# Substitutions in a nanobody designed against S23 ribosomal protein

Our target is the bacterial S23 ribosomal protein: MNYFKELKVWQKAIDLVTDTYLKSMTFPKEEIYGLTSQIRRSAVSVPSNIAEGCGRKSNKDFSNFLGIALGSAFEFETQLIICKNIDYINAIDFQKLEEEVHYIQNMIIKLQSTL

We start from this nanobody, numbered sequentially rather than by an antibody scheme: DVQLVESGGGLVQPGGSLRLSCAASGFTFSLYATGWFRQAPGKEREFIGAIKGSDGRTFYAVSVKGRFTISRDNSKNTLYLQMNSLRPEDTAVYYCAALVYDPRERGYGFVYWGQGTLVTVSS

Predicted complex (target, then binder):
Amino acid sequence: MNYFKELKVWQKAIDLVTDTYLKSMTFPKEEIYGLTSQIRRSAVSVPSNIAEGCGRKSNKDFSNFLGIALGSAFEFETQLIICKNIDYINAIDFQKLEEEVHYIQNMIIKLQSTL
Amino acid sequence: DVQLVESGGGLVQPGGSLRLSCAASGFTFSLYATGWFRQAPGKEREFIGAIKGSDGRTFYAVSVKGRFTISRDNSKNTLYLQMNSLRPEDTAVYYCAALVYDPRERGYGFVYWGQGTLVTVSS
Repeated sequence: MNYFKELKVWQKAIDLVTDTYLKSMTFPKEEIYGLTSQIRRSAVSVPSNIAEGCGRKSNKDFSNFLGIALGSAFEFETQLIICKNIDYINAIDFQKLEEEVHYIQNMIIKLQSTL
Repeated sequence: DVQLVESGGGLVQPGGSLRLSCAASGFTFSLYATGWFRQAPGKEREFIGAIKGSDGRTFYAVSVKGRFTISRDNSKNTLYLQMNSLRPEDTAVYYCAALVYDPRERGYGFVYWGQGTLVTVSS
């Protein structure tokens, strides 16, 4: 049963991945194996761990994978702040991406609280 | 069975305009981003811009900002590139591509590509 695609948190996480890939296309080429790769990896990890948790049979296992997804969302935000501080992302794009990841973090926390 | 087919390339004079189309199938057009790349002879493939399927936001490379416009028609699963104020340095093969999950790479990427359409801007 493939219900994870119907979760709003998963859909928002996919949207964050899309935004991250498109914004990071504008990063300097020397970052392709550095910050570009790192921020894309942390972004992809969020929906991946949500989906992995949905495949588990117990709420405890589900909550554990949501915790991993939340950690990946914090890692993403850290890398996003770094990108802003070194001027790879302007203030407007930073605010948008930060709002997106904060929304996802809050949704994960809320979902965990119901388990 | 993702398919992307570009059309609309041709010869155009500097300062002219051209509109490219990309017919897409085999993926959820409204969920994923699609975009345009180009490759001039002897150069690396260059990102031009993309449009998000979910909300229609666009992203453009600095080199084409203000001259090129990306749009889409979800009912026809078609991506468009409107190119204005063309310059000789815009001469390239133009490709459309889709940002999708690649199971082999276990990540997202521009994995599916069209065959390309040639745009020549002759001075």

Every structure and binding outcome here is computed, and none is measured.

Variant 1. We begin with three binder substitutions: Tyr32 to Asn in CDR1, and Pro103 to Val and Tyr108 to Ile in CDR3. Only Tyr108 has steady contacts, lying against target Val17 and Tyr21 with a backbone hydrogen bond to the latter. Together they improve predicted affinity, giving us our working design. Ile108 keeps the packing, Val103 grazes the target, and binder Tyr101 and Arg106 gain contacts, suggesting a better-seated loop.

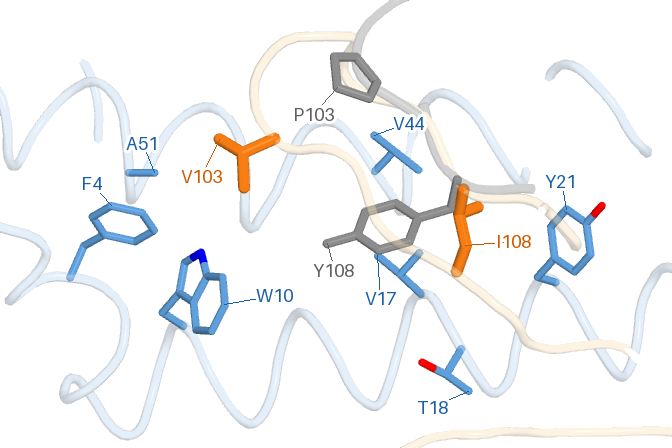
Tyr108 to Ile and Pro103 to Val, old side chains gray and new orange, with target residues including Phe4, Val17 and Tyr21 in blue. Only one of the repeated predictions is pictured each time, with dashes for its possible hydrogen bonds; the text counts only contacts that most of the models share.

Variant 2. Next comes Tyr101 to Phe in CDR3, where tyrosine touches target Ile14 and hydrogen-bonds to Ser48. The predicted effect on binding is neutral, so Tyr101 stays. Phenylalanine meets target Ile14, Val17, Val44 and Pro47, and this wider nonpolar contact may offset the lost bond.

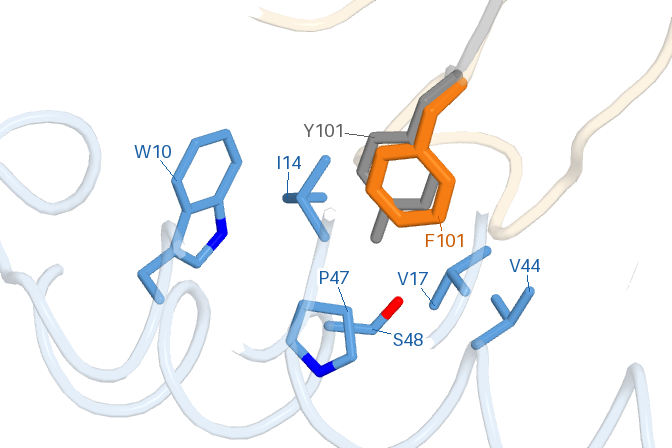
Tyr101 to Phe, with target Ile14, Val17, Val44, Pro47 and Ser48.

Variant 3. In CDR2 we change Ala50, which rests on target Leu22, to Trp. This is predicted to be highly detrimental to binding, and we keep alanine. No reliable pose emerges, plausibly because the large ring cannot fit where a methyl group sits.

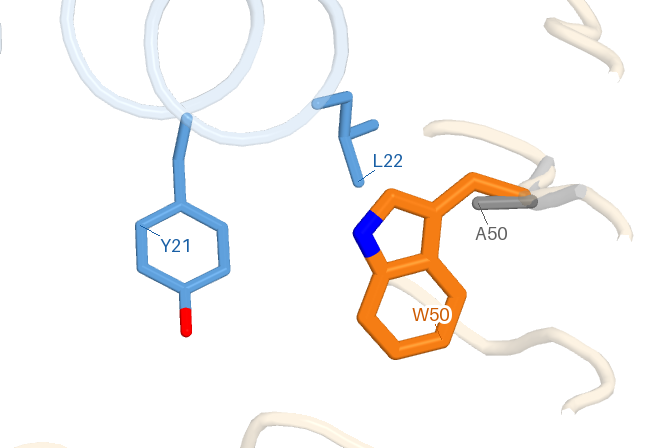
Ala50 to Trp, overlaid on the earlier pose, with target Tyr21 and Leu22.

Variant 4. Now take Val103 to Tyr and Gly109 to Met in CDR3. The valine brushes target Phe4, Trp10 and Ala51, and the glycine brushes Tyr21. The pair weakens predicted affinity and is dropped. Tyr103 reaches target Lys5, while Met109 takes over target Val17 and Tyr21 from binder Ile108, perhaps displacing a better-fitting neighbor.

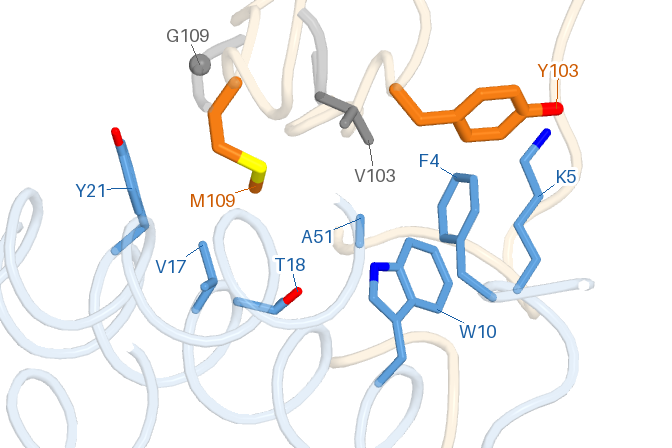
Val103 to Tyr and Gly109 to Met, with target Phe4, Lys5, Val17 and Tyr21.

Variant 5. We combine Lys52 to Gly and Ser54 to Gly in CDR2 with Tyr101 to Arg. Lys52 forms salt bridges with target Asp15 and Asp19, Ser54 grazes Asp15, and Tyr101 contacts target Ile14 and Ser48. The effect on modelled binding is a large reduction, so the working design stands. With no dependable pose, we can only suspect the lost salt bridges and a new charge beside nonpolar residues.

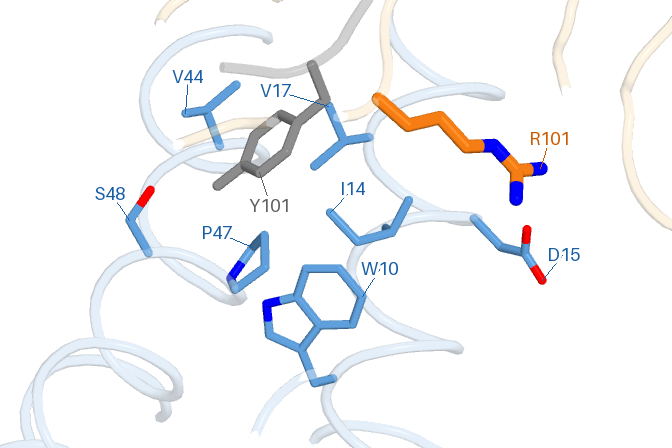
Tyr101 to Arg, overlaid on the earlier pose, with target Ile14, Val44 and Ser48.

Variant 6. Here we have Arg57 to Tyr and Phe59 to Asp in CDR2, plus Tyr101 to Asn. Arg57 pairs with target Asp19 and Glu100, Phe59 covers target Asp19 and Leu22, and Tyr101 meets target Ile14 and Ser48. The set is predicted to harm binding and is left behind. The pose shifts, with Tyr57, Asp59 and Asn101 finding polar partners in target Asp93, Lys23 and Thr18, respectively. These apparently fail to repay the lost aromatic packing and arginine salt bridges.

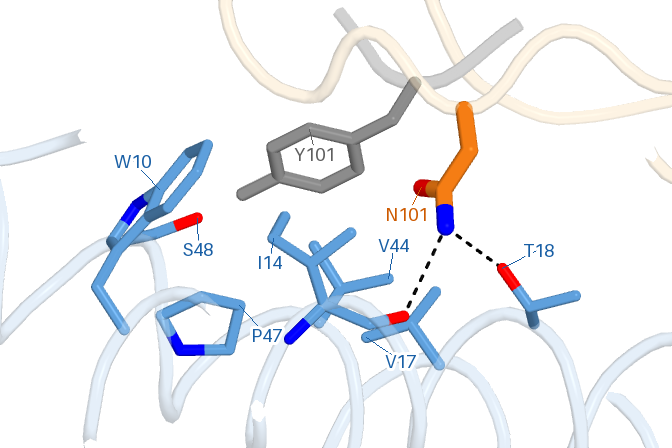
Tyr101 to Asn, with target Ile14, Thr18 and Ser48.

Variant 7. In CDR3 we try Arg106 to Thr and Phe110 to Gln. Arg106 touches target Ser48 and pairs with Glu52, while Phe110 lies on target Tyr21 and Leu22. Predicted affinity weakens sharply, and we keep neither. No trustworthy pose results; losing the charge, the ring or both could be responsible.

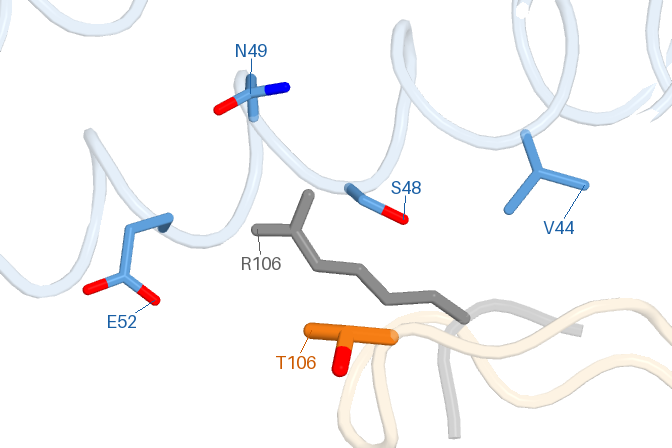
Arg106 to Thr, with target Ser48, Asn49 and Glu52.

Variant 8. Consider Ala50 to Gly, Gly109 to Ala and Phe110 to Leu, all at positions facing target Tyr21 or Leu22. Judged against the working design, computed binding falls steeply, and the set is discarded. The pose is again uncertain. Trimming two side chains that cover target Leu22 may leave it poorly packed.

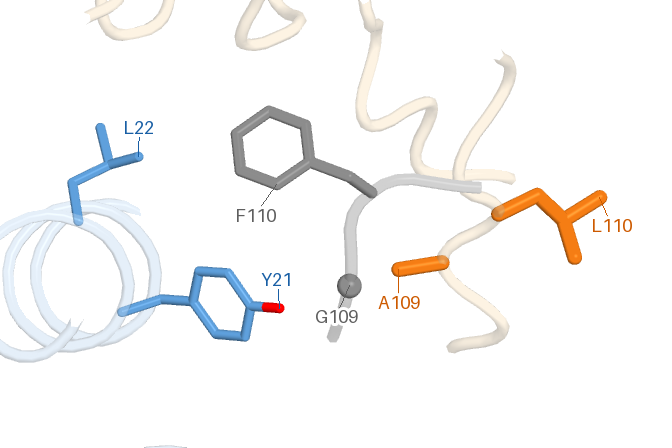
Gly109 to Ala and Phe110 to Leu, overlaid on the earlier pose, with target Tyr21 and Leu22.

Variant 9. Lys52 to Gln and Tyr101 to Asp replace the partner of target Asp15 and Asp19 and the ring on target Ile14. Applied to this binder, they are predicted to be detrimental to binding, so we move on without them. Gln52 hydrogen-bonds to target Asp19, Asp101 makes only glancing contact, and binder Arg106 loses its contacts. Poorer charge pairing and thinner packing may both contribute.

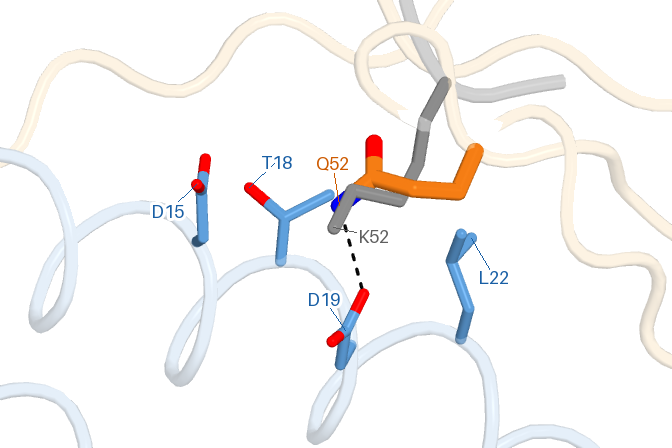
Lys52 to Gln, with target Asp15, Thr18 and Asp19.

Variant 10. Phe29 to Ser alters a CDR1 residue with no steady target contact. It improves predicted affinity and joins the working design. Serine makes no steady contact either, though binder Ala33 and Phe59 now reach target Leu22 and Lys23, respectively. The effect is presumably indirect, and the contacts don't show how it arises.

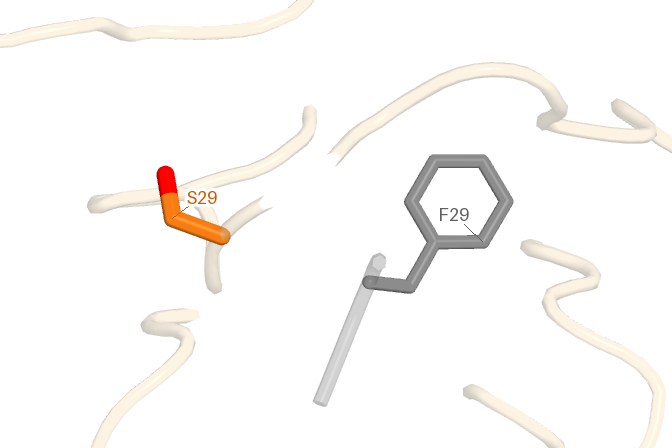
Phe29 to Ser, with the old binder overlaid on the new pose and no target residue near enough to draw.

Variant 11. Binder Asn32 by now packs against target Thr18 and hydrogen-bonds to it, and we change it to His. The effect on predicted binding is a reduction, so asparagine stays. Histidine only skims target Ile14 and Thr18, suggesting that its ring fits this spot less closely.

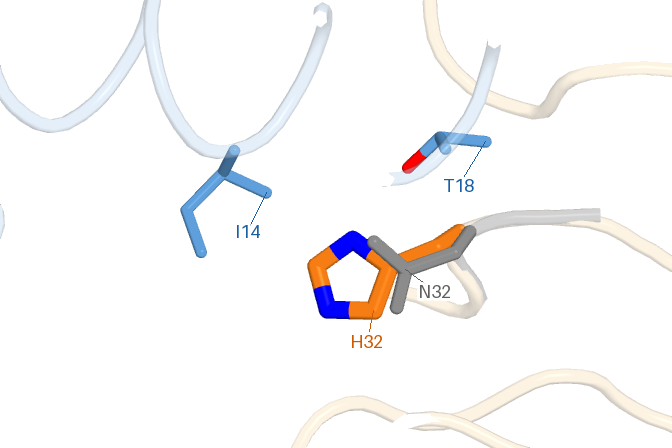
Asn32 to His, with target Ile14 and Thr18.

Variant 12. Next are Asn32 to Thr, Lys52 to Tyr and Ser54 to Tyr. Asn32 bonds to target Thr18, Lys52 to target Asp15 and Asp19, and Ser54 to target Asp15. The combination is expected to harm binding and is set aside. Thr32 keeps its hydrogen bond and Tyr52 bonds to target Asp19, but Tyr54 finds no steady partner. Losing the lysine's salt bridges is again a plausible cost.

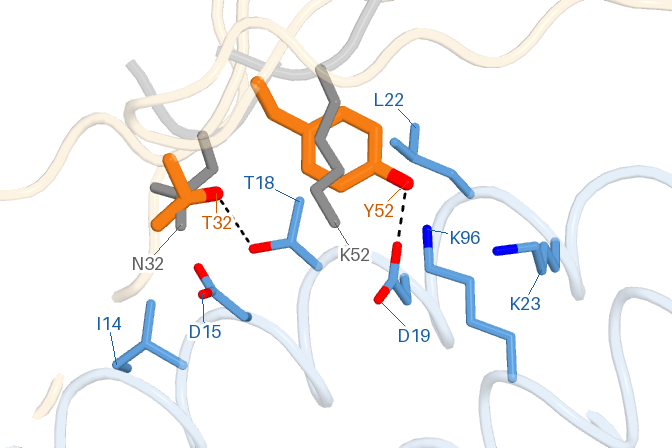
Lys52 to Tyr and Asn32 to Thr, with target Ile14, Asp15, Thr18 and Asp19.

Variant 13. We pair Tyr101 to Phe with Gly107 to Ser in CDR3. The tyrosine contacts target Ile14 and Ser48, and the glycine grazes target Val44. Predicted affinity improves, and both enter the working design. Phe101 settles on target Ile14, Val17 and Val44, while Ser107 still only grazes. Phe101 alone is neutral in an earlier background, so serine may help shape the loop, but no variant isolates it.

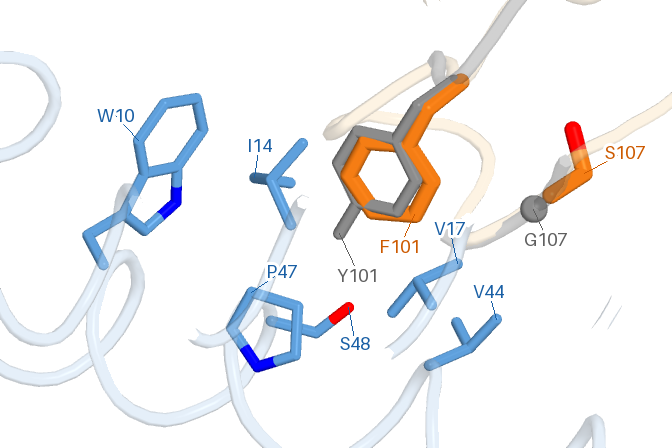
Tyr101 to Phe and Gly107 to Ser, with target Ile14, Val17 and Val44.

Variant 14. Now come Phe59 to Tyr, Ile108 to Asp and Phe110 to Trp, at positions that together cover target Val17, Asp19, Tyr21 and Leu22. The computed effect on binding is a large reduction, and none is kept. Tyr59 hydrogen-bonds to target Asp19, but Asp108 hardly reaches target Tyr21 and Trp110 retains only target Leu22. Carboxylate probably suits this nonpolar patch poorly, though all three may contribute.

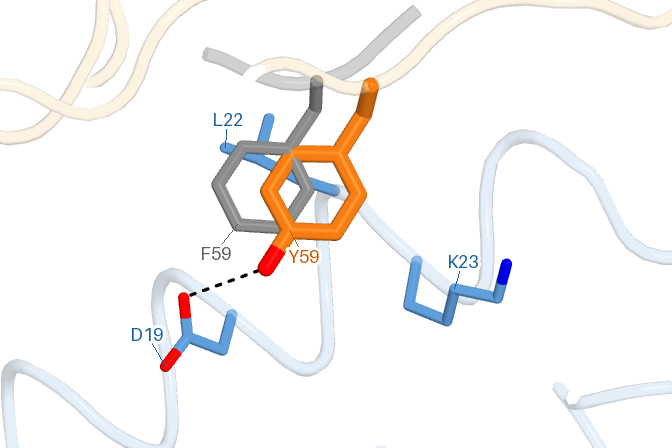
Phe59 to Tyr, with target Asp19, Leu22 and Lys23.

Variant 15. Asn32 to Lys and Ile108 to Phe replace the partner of target Thr18 and the side chain on target Val17 and Tyr21. They are predicted to be strongly detrimental to binding and are dropped. Lys32 touches target Ile14, and Phe108 covers target Val17, Thr18 and Tyr21. Yet binder Phe47, Phe59 and Phe101 lose contacts, so the added bulk may unseat other parts of the interface.

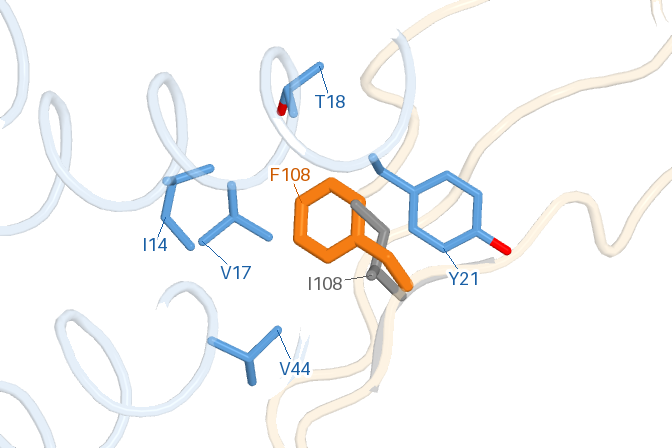
Ile108 to Phe, with target Val17, Thr18 and Tyr21.

Variant 16. Take Asn32 to Thr, Ser107 to Asp and Ile108 to Phe. The old residues respectively bond to target Thr18, brush Val44, and cover Val17 and Tyr21. Predicted affinity weakens greatly, so the working design holds. Thr32 and Phe108 make only faint contact, and Asp107 has no steady partner. Phe108 is a shared suspect with the previous variant, though it is not tested alone.

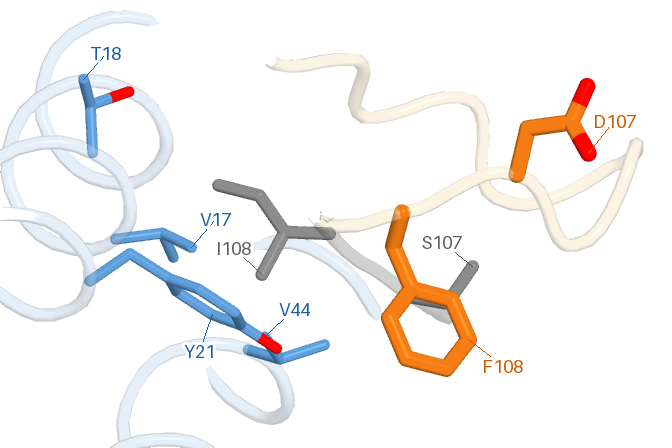
Ile108 to Phe and Ser107 to Asp, with target Val17, Tyr21 and Val44.

Variant 17. We try Asn32 to Lys, Thr58 to Leu in CDR2, and Phe101 to Tyr. Asn32 bonds to target Thr18, Thr58 has no steady contact, and Phe101 covers target Ile14, Val17 and Val44. The predicted effect on binding is neutral, leaving the working design unchanged. Lys32 lies along target Ile14 and Thr18, Tyr101 keeps target Ile14, and Leu58 stays clear. Tolerance of Lys32 here adds to the suspicion of Phe108 in variant 15.

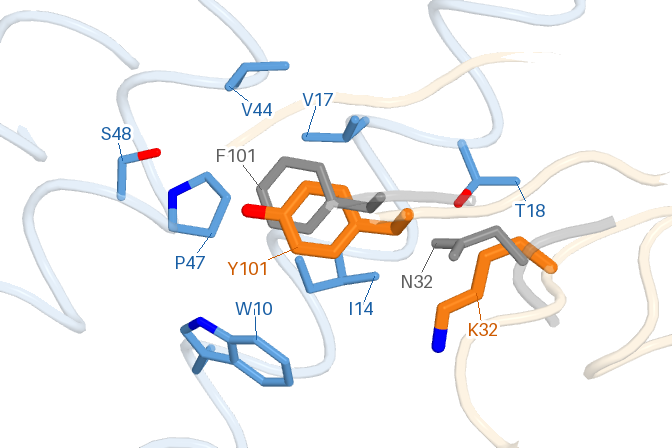
Phe101 to Tyr and Asn32 to Lys, with target Ile14, Thr18 and Val44.

The best design overall is variant 13, predicted to bind far better than the start. It carries Phe29 to Ser, Tyr32 to Asn, Tyr101 to Phe, Pro103 to Val, Gly107 to Ser and Tyr108 to Ile.

Here is its sequence: DVQLVESGGGLVQPGGSLRLSCAASGFTSSLNATGWFRQAPGKEREFIGAIKGSDGRTFYAVSVKGRFTISRDNSKNTLYLQMNSLRPEDTAVYYCAALVFDVRERSIGFVYWGQGTLVTVSS

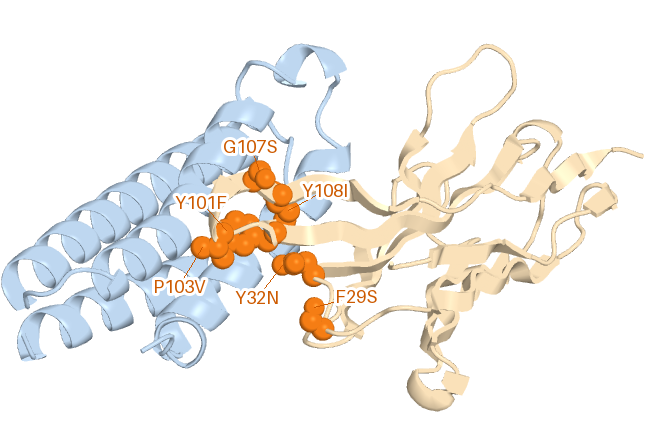
The final complex, target pale blue and binder pale orange, with side chains that differ from the start as orange spheres.

So what does this target want? The predictions favor closely fitted nonpolar side chains along its helices. That means Phe or Tyr at binder position 101 against target Ile14, Ile108 against target Val17 and Tyr21, and Phe59, Leu99, Phe110 and a small Ala50 around target Leu22. Framework Phe37 and Phe47 extend the cover to target Met25.

Beside that patch, they favor positive charge, with binder Lys52 and Arg57 facing target Asp15, Asp19 and Glu100. Small polar residues add hydrogen bonds, Asn32 to target Thr18 and Ser54 to target Asp15, while binder Ser29 appears to help indirectly.

They disfavor Trp at binder position 50 and His at 32. Judging from combined substitutions, they also argue against removing the charge at 52, giving up the ring at 101, putting Asp or Phe at 108, or replacing Phe110.